Mutating a nanobody against FliS

The target is FliS, a bacterial flagellar protein that acts as a chaperone for flagellin. The site is a helical surface with hydrophobic side chains flanked by acidic and basic ones.

Target sequence: MNIAFARNEYTNTKTNSLSSKAENFEAISFALDQLLNSMQGLRETSDIEQKDSCFEKSLTSIYFLQKCLDFEAGGELAKNLFRVYEFSRQAVLDFVLREKGSENMDKSIEYVTLIKEGWTEIESSL

Starting nanobody: EVQLVESGGGLVQAGGSLRLSCVASGITISGRMMAWYRQPPGNERDWVATIHKSMTWYADSVKGRFTVSRDNAKNTLYLQMNSLEPEDTATYYCWDRKASIWGQGTLVTVSS

Computed backbone of the complex, before any changes:
């Protein structure tokens, strides 16, 4: 999965698959920010309590974002976003619990950054 | 002193079930991040399952077959292992993340 693919999926089919009221946009924006910040925190902090908080926040944010996907309305976009989030979930688990996969964490951060950029572009056009 | 003591390992046929226990002393396990790891013969220790607060996570190889849980009143962490396969043969270790403490391990042998 590559960066251009993830960004393109959001910007090309913004409304039907991610159909939302203002509340849904804010909730998804918050979850994307929390996921990005907590994954970066996992990479940066040496404090075990802060790292465990980032671990929890990463996984709960991923769960929420995957739960918000509408596969009926979203088709391939929803499937591709699910795959990016699942990649992120596995990267977080490996990084914390197997102490490996820092490359996949970095890729996950890049993919989520592109998703957030695409989401922000949709939000500003409303 | 913080101690973790595993038990419940043994010999079981493929398709069978076992429940492992990890009794903690010197800490109260409620809400803590704790995990099960396993070391197959001749191989490195690998992650199996984690519990943190009410949340649980599993390695792909055991997902759907193993369940981690705890009984706060007994200060005990459990690993319910169902549909056991010969590849599950390993010494299983209980681990507490904050104290960075391992138990002595309990051997599980799954015969075909």
């Amino acid at each position: 999965m590559n960066i251009a693919f993830a960004r393109n999926e959001y910007t090309n089919t913004k409304t039907n698959s991610l159909s939302s009221k203002a509340e849904n946009f804010e909730a998804i924006s918050f979850a994307l920010d929390q996921l990005l910040n907590s994954m970066q925190g996992l990479r940066e902090t040496s404090d075990i309590e802060q790292k465990d908080s980032c671990f929890e926040k990463s996984l709960t944010s991923i769960y929420f974002l995957q739960k918000c996907l509408d596969f009926e309305a979203g088709g391939e976009l929803a499937k591709n976003l699910f795959r990016v989030y699942e990649f992120s979930r596995q990267a977080v688990l490996d990084f914390v619990l197997r102490e490996k996969g820092s490359e996949n964490m970095d890729k996950s951060i890049e993919y989520v950054t592109l998703i957030k950029e695409g989401w922000t572009e949709i939000e500003s056009s409303l | 002193e913080v101690q973790l003591v595993e038990s419940g390992g043994g010999l079981v046929q493929a398709g069978g079930s076992l429940r492992l226990s990890c009794v903690a002393s010197g800490i109260t396990i409620s809400g803590r991040m704790m995990a099960w790891y396993r070391q197959p013969p001749g191989n490195e220790r690998d992650w199996v399952a984690t519990i943190h607060k009410s949340m649980t996570w599993y390695a792909d190889s055991v997902k759907g077959r193993f369940t981690v849980s705890r009984d706060n009143a007994k200060n005990t962490l459990y690993l319910q292992m169902n549909s056991l396969e010969p590849e599950d043969t390993a010494t299983y270790y209980c681990w507490d993340r904050k104290a960075s403490i391992w138990g002595q391990g309990t051997l599980v042998t799954v015969s075909s």

Nothing here is measured: all structures and effects on binding are computed predictions. Numbering runs sequentially along each chain, not by an antibody scheme. Every mutation is in the binder, and each mutant is compared with the reference, the best design so far.

The first mutation is p.His52Tyr in CDR2, where the histidine only grazes target Glu56. Predicted binding is up against the starting design, and this mutant becomes the reference. The tyrosine packs on target Phe55, and that aromatic contact probably outweighs the loss of a salt bridge between binder Asp46 and target Arg98.

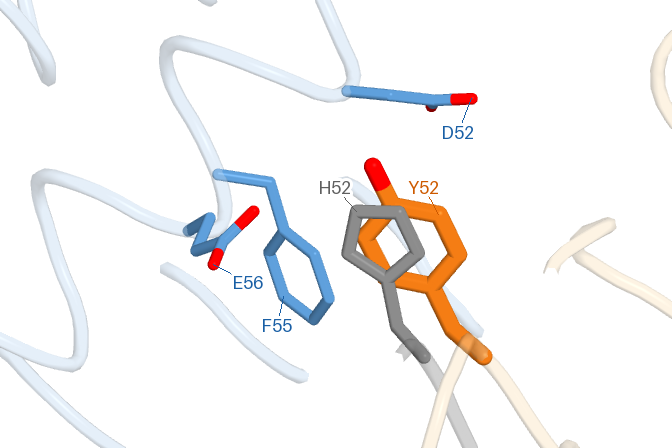
p.His52Tyr near target Asp52, Phe55 and Glu56, with the old side chain gray, the new one orange and target residues blue. The close-ups each come from a single predicted structure, whose polar contacts are dashed; the text follows the consensus of the predictions, so the two can differ.

Also in CDR2, p.Met55Ile replaces a methionine in faint contact with target Glu56. The expected strength of binding shrinks sharply, and the reference stays. No reliable pose emerges, and so slight an original contact does not explain the drop.

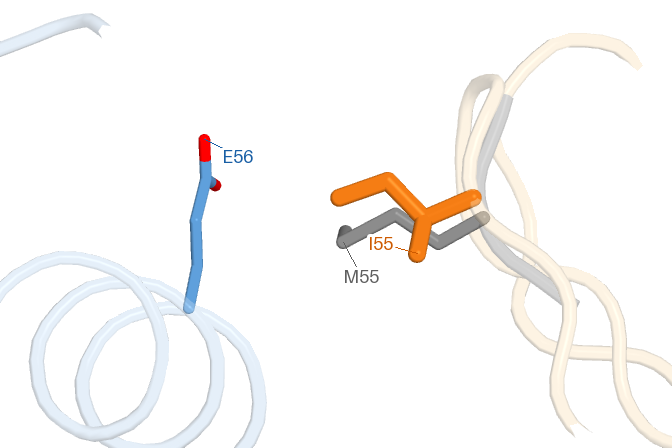
p.Met55Ile beside target Glu56.

The CDR2 mutation p.Trp57Asp removes a large ring lying against target Phe55, Leu59, Leu93 and Leu97. Applied to the reference, it strongly favors predicted binding and is carried forward. The pose shifts. The aspartate forms a salt bridge with target Arg89, hydrogen-bonds to target Tyr63 and packs on both and on Leu93, while binder Asp46 regains target Arg98. A short acid seems to suit this polar edge of the hydrophobic patch.

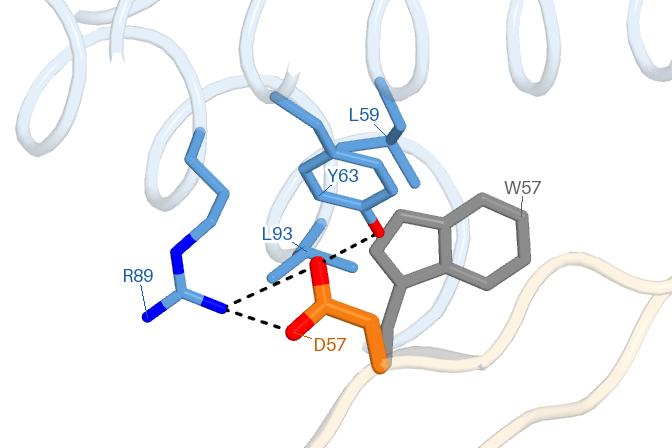
p.Trp57Asp with target Leu59, Tyr63, Arg89 and Leu93, the old binder laid onto the new pose.

On this background comes p.Met55Ile again, with the methionine now resting on target Phe55, Leu59 and Tyr63. The modelled effect is to improve binding, and the mutant becomes the reference. The isoleucine packs on target Glu56, Leu59, Thr60 and Tyr63. The shifted pose probably offers the branched side chain a seat it lacked alongside binder Trp57, so a mutation's value can depend on its neighbors.

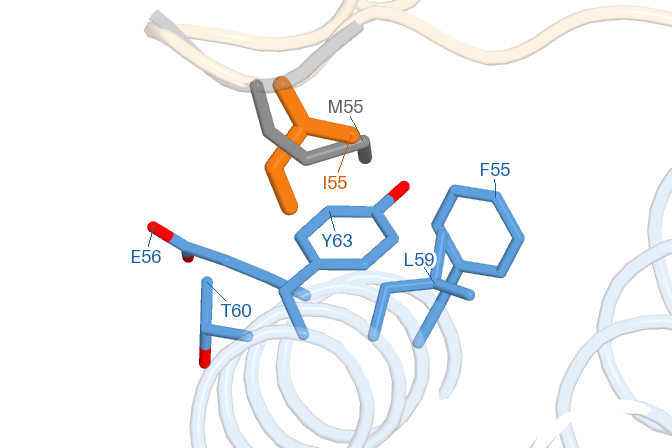
p.Met55Ile among target Phe55, Glu56, Leu59, Thr60 and Tyr63.

Next, p.Asp57Asn alters the side chain that engages target Tyr63, Arg89 and Leu93. The predicted call is much reduced binding, so the aspartate stays. Asparagine keeps only target Leu93, and binder Asp60 loses its links to target Arg89 and Gln90. Since the two side chains are nearly the same size, the negative charge is likely what matters.

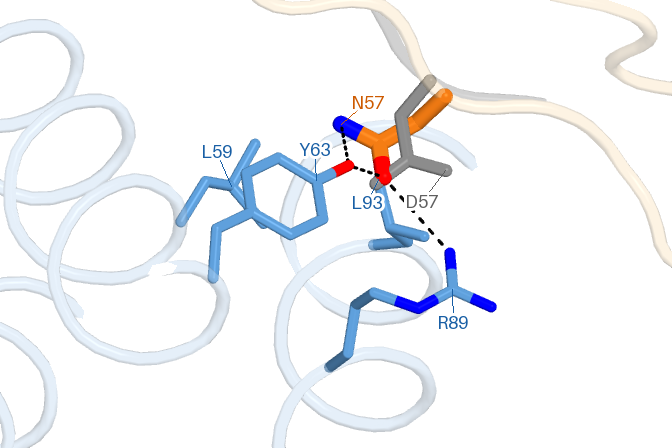
p.Asp57Asn with target Leu59, Tyr63, Arg89 and Leu93.

With p.Thr50Ser, a CDR2 residue touching target Leu97 gives up a methyl group. Computed binding is far down against the reference. Serine still reaches target Leu97, but binder Met33 and Tyr52 stop packing on target Asp52, and binder Trp47 leaves target Leu93. The threonine may help hold its neighbors in place.

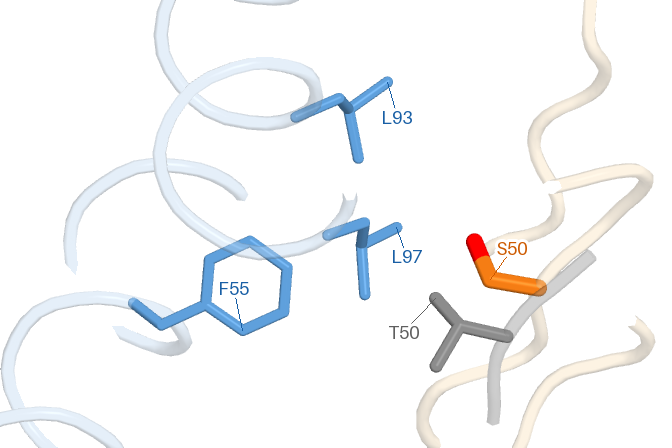
p.Thr50Ser near target Phe55, Leu93 and Leu97.

In CDR3, p.Arg97Phe replaces an arginine that packs on target Ile48 and Asp52 and forms a salt bridge with the latter. Predicted binding weakens greatly. The mutant has no dependable pose, plausibly because a nonpolar ring cannot stand in for the charge pair.

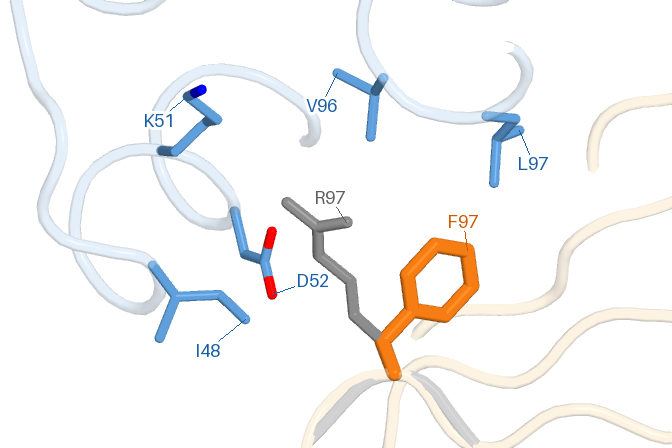
p.Arg97Phe laid onto the earlier design's pose, with target Ile48, Lys51, Asp52, Val96 and Leu97.

The mutation p.Arg97Glu reverses the charge facing target Ile48 and Asp52. It heavily disfavors modelled binding. The placement of the nanobody is again uncertain; an acid here would presumably repel target Asp52.

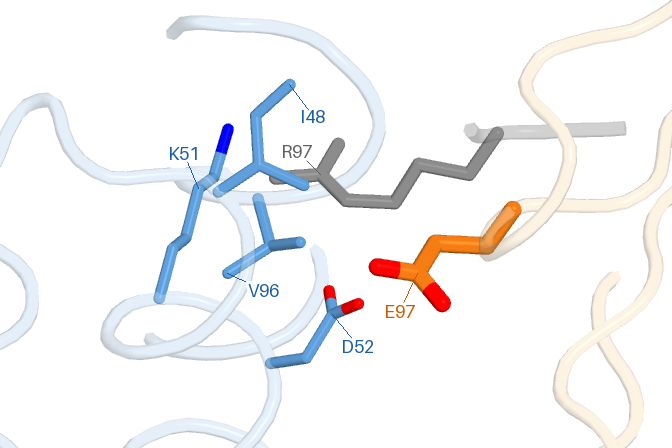
p.Arg97Glu with target Ile48, Lys51, Asp52 and Val96.

Back in CDR2, p.Asp57Tyr puts a ring in place of the acid bonded to target Tyr63 and Arg89. The expected effect is to reduce binding severely. Tyrosine lies on target Phe55, Leu59, Leu93 and Leu97, much as tryptophan did, while binder Trp47 and Ile55 lose packing. These hydrophobic contacts apparently cannot repay the lost polar bonds.

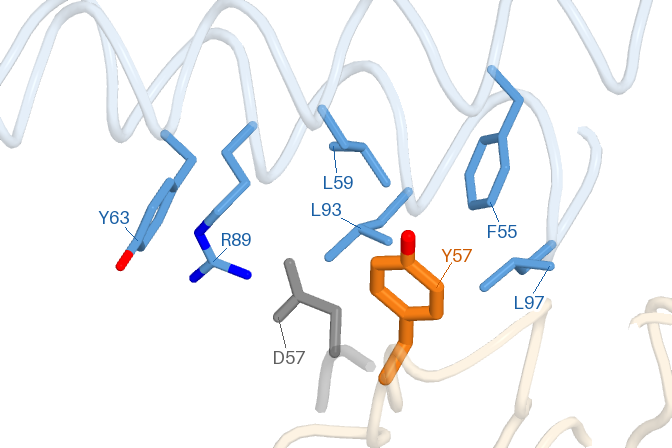
p.Asp57Tyr among target Phe55, Leu59, Tyr63, Arg89, Leu93 and Leu97.

The CDR2 mutation p.Lys53His changes a lysine that lies against target Glu56 and forms a salt bridge with it. The prediction is essentially unchanged binding, and the reference keeps its lysine. Histidine still packs on the glutamate and hydrogen-bonds to it, suggesting that either kind of polar partner serves.

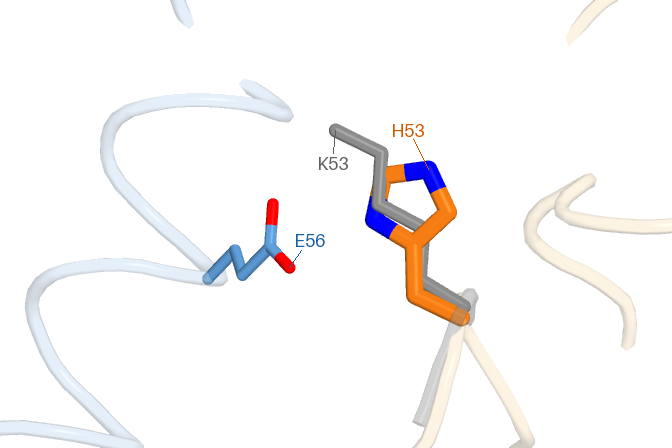
p.Lys53His beside target Glu56.

With p.Thr50Trp, the small residue against target Leu97 becomes a very large one. Predicted binding falls far below the reference. Tryptophan reaches target Phe55 and Leu59 as well as Leu97, but binder Ile55 loses target Leu59 and binder Lys53 loses target Glu56. The ring probably crowds out its neighbors; taken with the serine result, this suggests a closely fitted position.

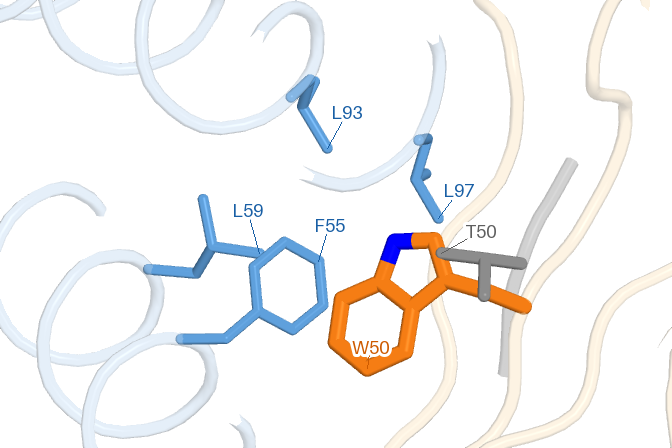
p.Thr50Trp with target Phe55, Leu59, Leu93 and Leu97.

The mutation p.Tyr52Asn removes a ring that by now rests on target Asp52, Phe55 and Glu56. The computed strength of binding shrinks. Asparagine hydrogen-bonds to the backbone of target Asp52, but the ring's packing is gone, as is the salt bridge from binder Lys53 to target Glu56. Broad contact seems worth more here than the new bond.

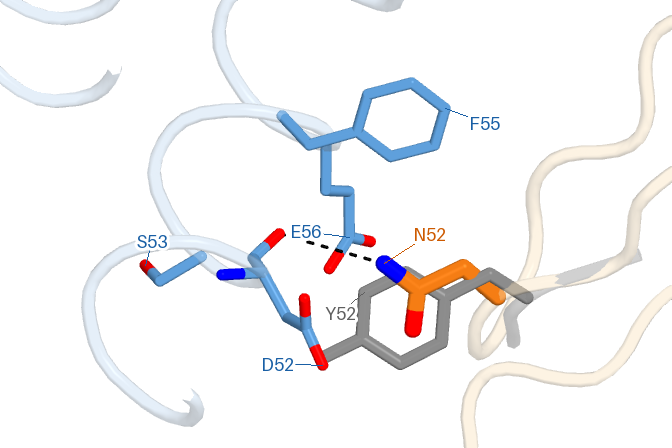
p.Tyr52Asn near target Asp52, Ser53, Phe55 and Glu56.

In p.Arg97Asn, a short neutral amide replaces the arginine that meets target Ile48 and Asp52. This strongly disfavors predicted binding. No trustworthy pose results, and asparagine likely lacks both the reach and the charge for the role.

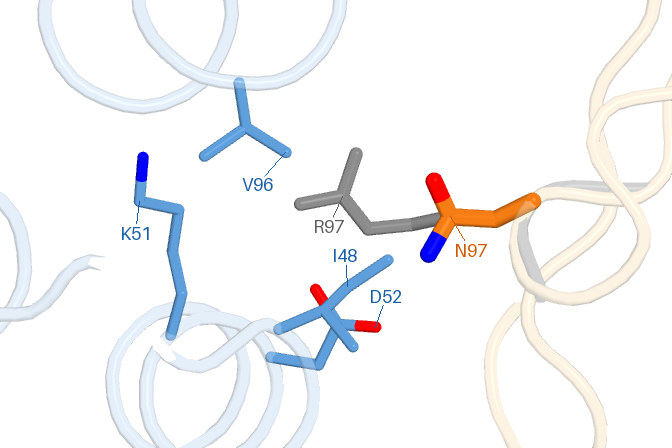
p.Arg97Asn laid onto the earlier design's pose, with target Ile48, Lys51, Asp52 and Val96.

The mutation p.Asp57Leu swaps the partner of target Tyr63 and Arg89 for a nonpolar residue of similar shape. Its modelled effect is to cut binding sharply. Leucine settles on target Phe55, Leu59 and Leu93, while binder Tyr52 and Ile55 lose target Glu56. As with the other uncharged residues here, the missing bridge to target Arg89 is the likely cost.

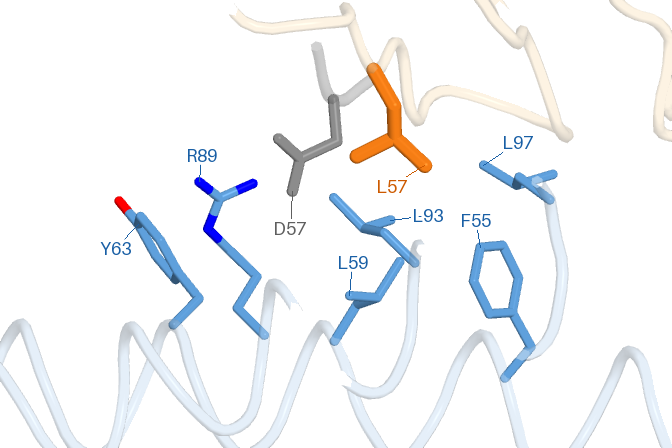
p.Asp57Leu among target Phe55, Leu59, Tyr63, Arg89, Leu93 and Leu97.

In CDR1, p.Met33Asn replaces a methionine packed against target Asp52 and Phe55. The predicted call is greatly reduced binding. The complex cannot be modelled with confidence; a short polar side chain may be unable to cover the target's phenyl ring.

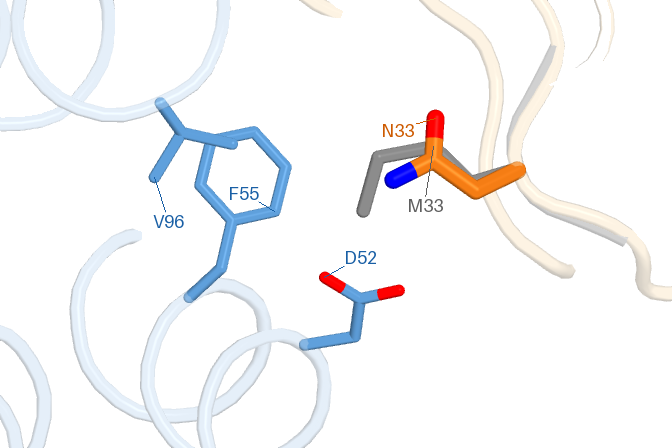
p.Met33Asn laid onto the earlier design's pose, with target Asp52, Phe55 and Val96.

The mutation p.Arg97Lys keeps a positive charge where arginine contacts target Ile48 and Asp52. Expected binding is far down against the reference. Lysine retains the salt bridge to target Asp52 but packs on neither residue. Charge alone therefore seems insufficient, and arginine's longer reach and flat guanidinium group probably matter too.

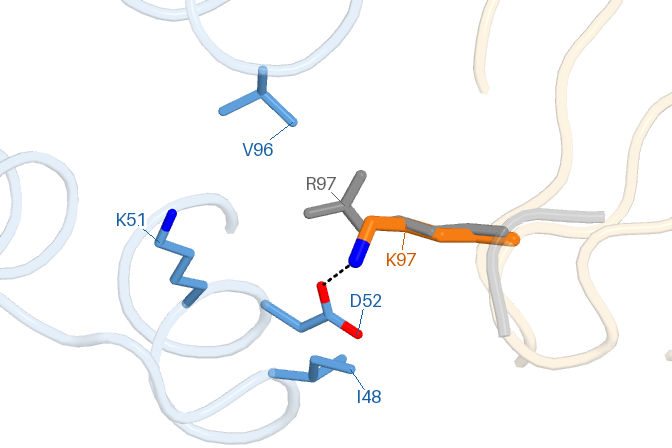
p.Arg97Lys with target Ile48, Lys51, Asp52 and Val96.

With p.Tyr52Arg, a basic side chain replaces the ring on target Asp52, Phe55 and Glu56. Predicted binding weakens. The arginine packs on target Asp52 and forms a salt bridge with Glu56, but gives up Phe55, and binder Arg97 loses target Ile48. Like histidine and asparagine, it misses the contact with target Phe55 that appears to be tyrosine's advantage.

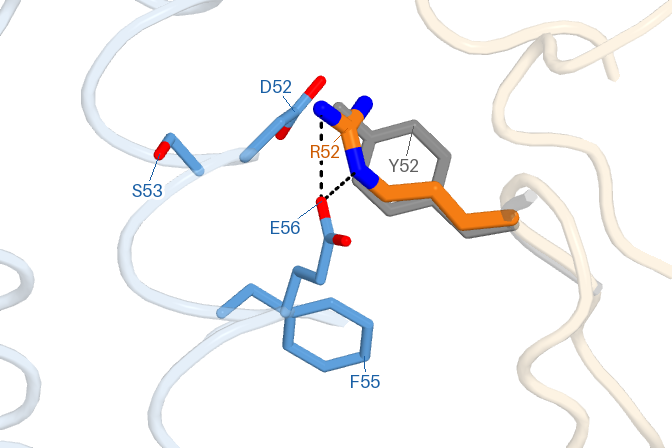
p.Tyr52Arg near target Asp52, Ser53, Phe55 and Glu56.

The mutation p.Met33Tyr sets a ring where methionine touches target Asp52 and Phe55. It strongly disfavors computed binding, and the reference stands. No credible pose is found. With asparagine also poor, this spot may need a side chain that is both nonpolar and flexible.

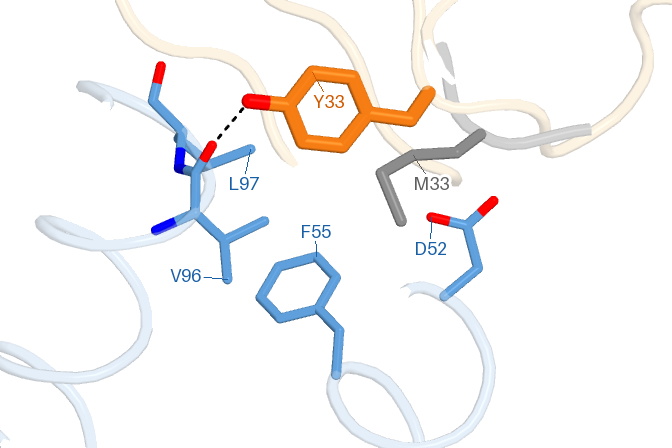
p.Met33Tyr laid onto the earlier design's pose, with target Asp52, Phe55, Val96 and Leu97.

The best design overall is p.His52Tyr/p.Met55Ile/p.Trp57Asp. It is predicted to bind far better than the starting nanobody, with a confidently modelled interface.

Final nanobody: EVQLVESGGGLVQAGGSLRLSCVASGITISGRMMAWYRQPPGNERDWVATIYKSITDYADSVKGRFTVSRDNAKNTLYLQMNSLEPEDTATYYCWDRKASIWGQGTLVTVSS

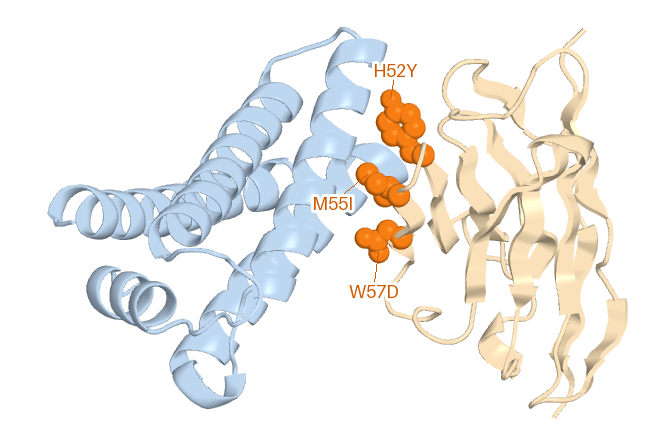
The whole final complex, target pale blue and binder pale orange, with side chains that differ from the start as orange spheres.

For this site, the predictions favor fitted hydrophobic packing flanked by complementary charges. At one edge, binder position 97 needs arginine, to pair with target Asp52 and lie against Ile48. At the other, binder position 57 needs a short acid for target Arg89 and Tyr63, backed by binder Asp60. Between them, the favored residues are binder Met33 and Tyr52 over target Phe55, binder Thr50 against target Leu97 and, with Asp57 in place, binder Ile55 along target Leu59, Thr60 and Tyr63. Lysine or histidine at binder position 53 satisfies target Glu56. The framework, not mutated here, adds Trp47, Tyr37 and Asp46 around target Leu93, Leu97 and Arg98.

The predictions argue against uncharged residues at binder position 57, any of the tested substitutes for Arg97, even lysine, a short amide or a ring at 33, shrinking or enlarging Thr50, and trading the ring of Tyr52 for a polar bond. They do not favor extra hydrophobic contact when it displaces a salt bridge or a neighbor's packing.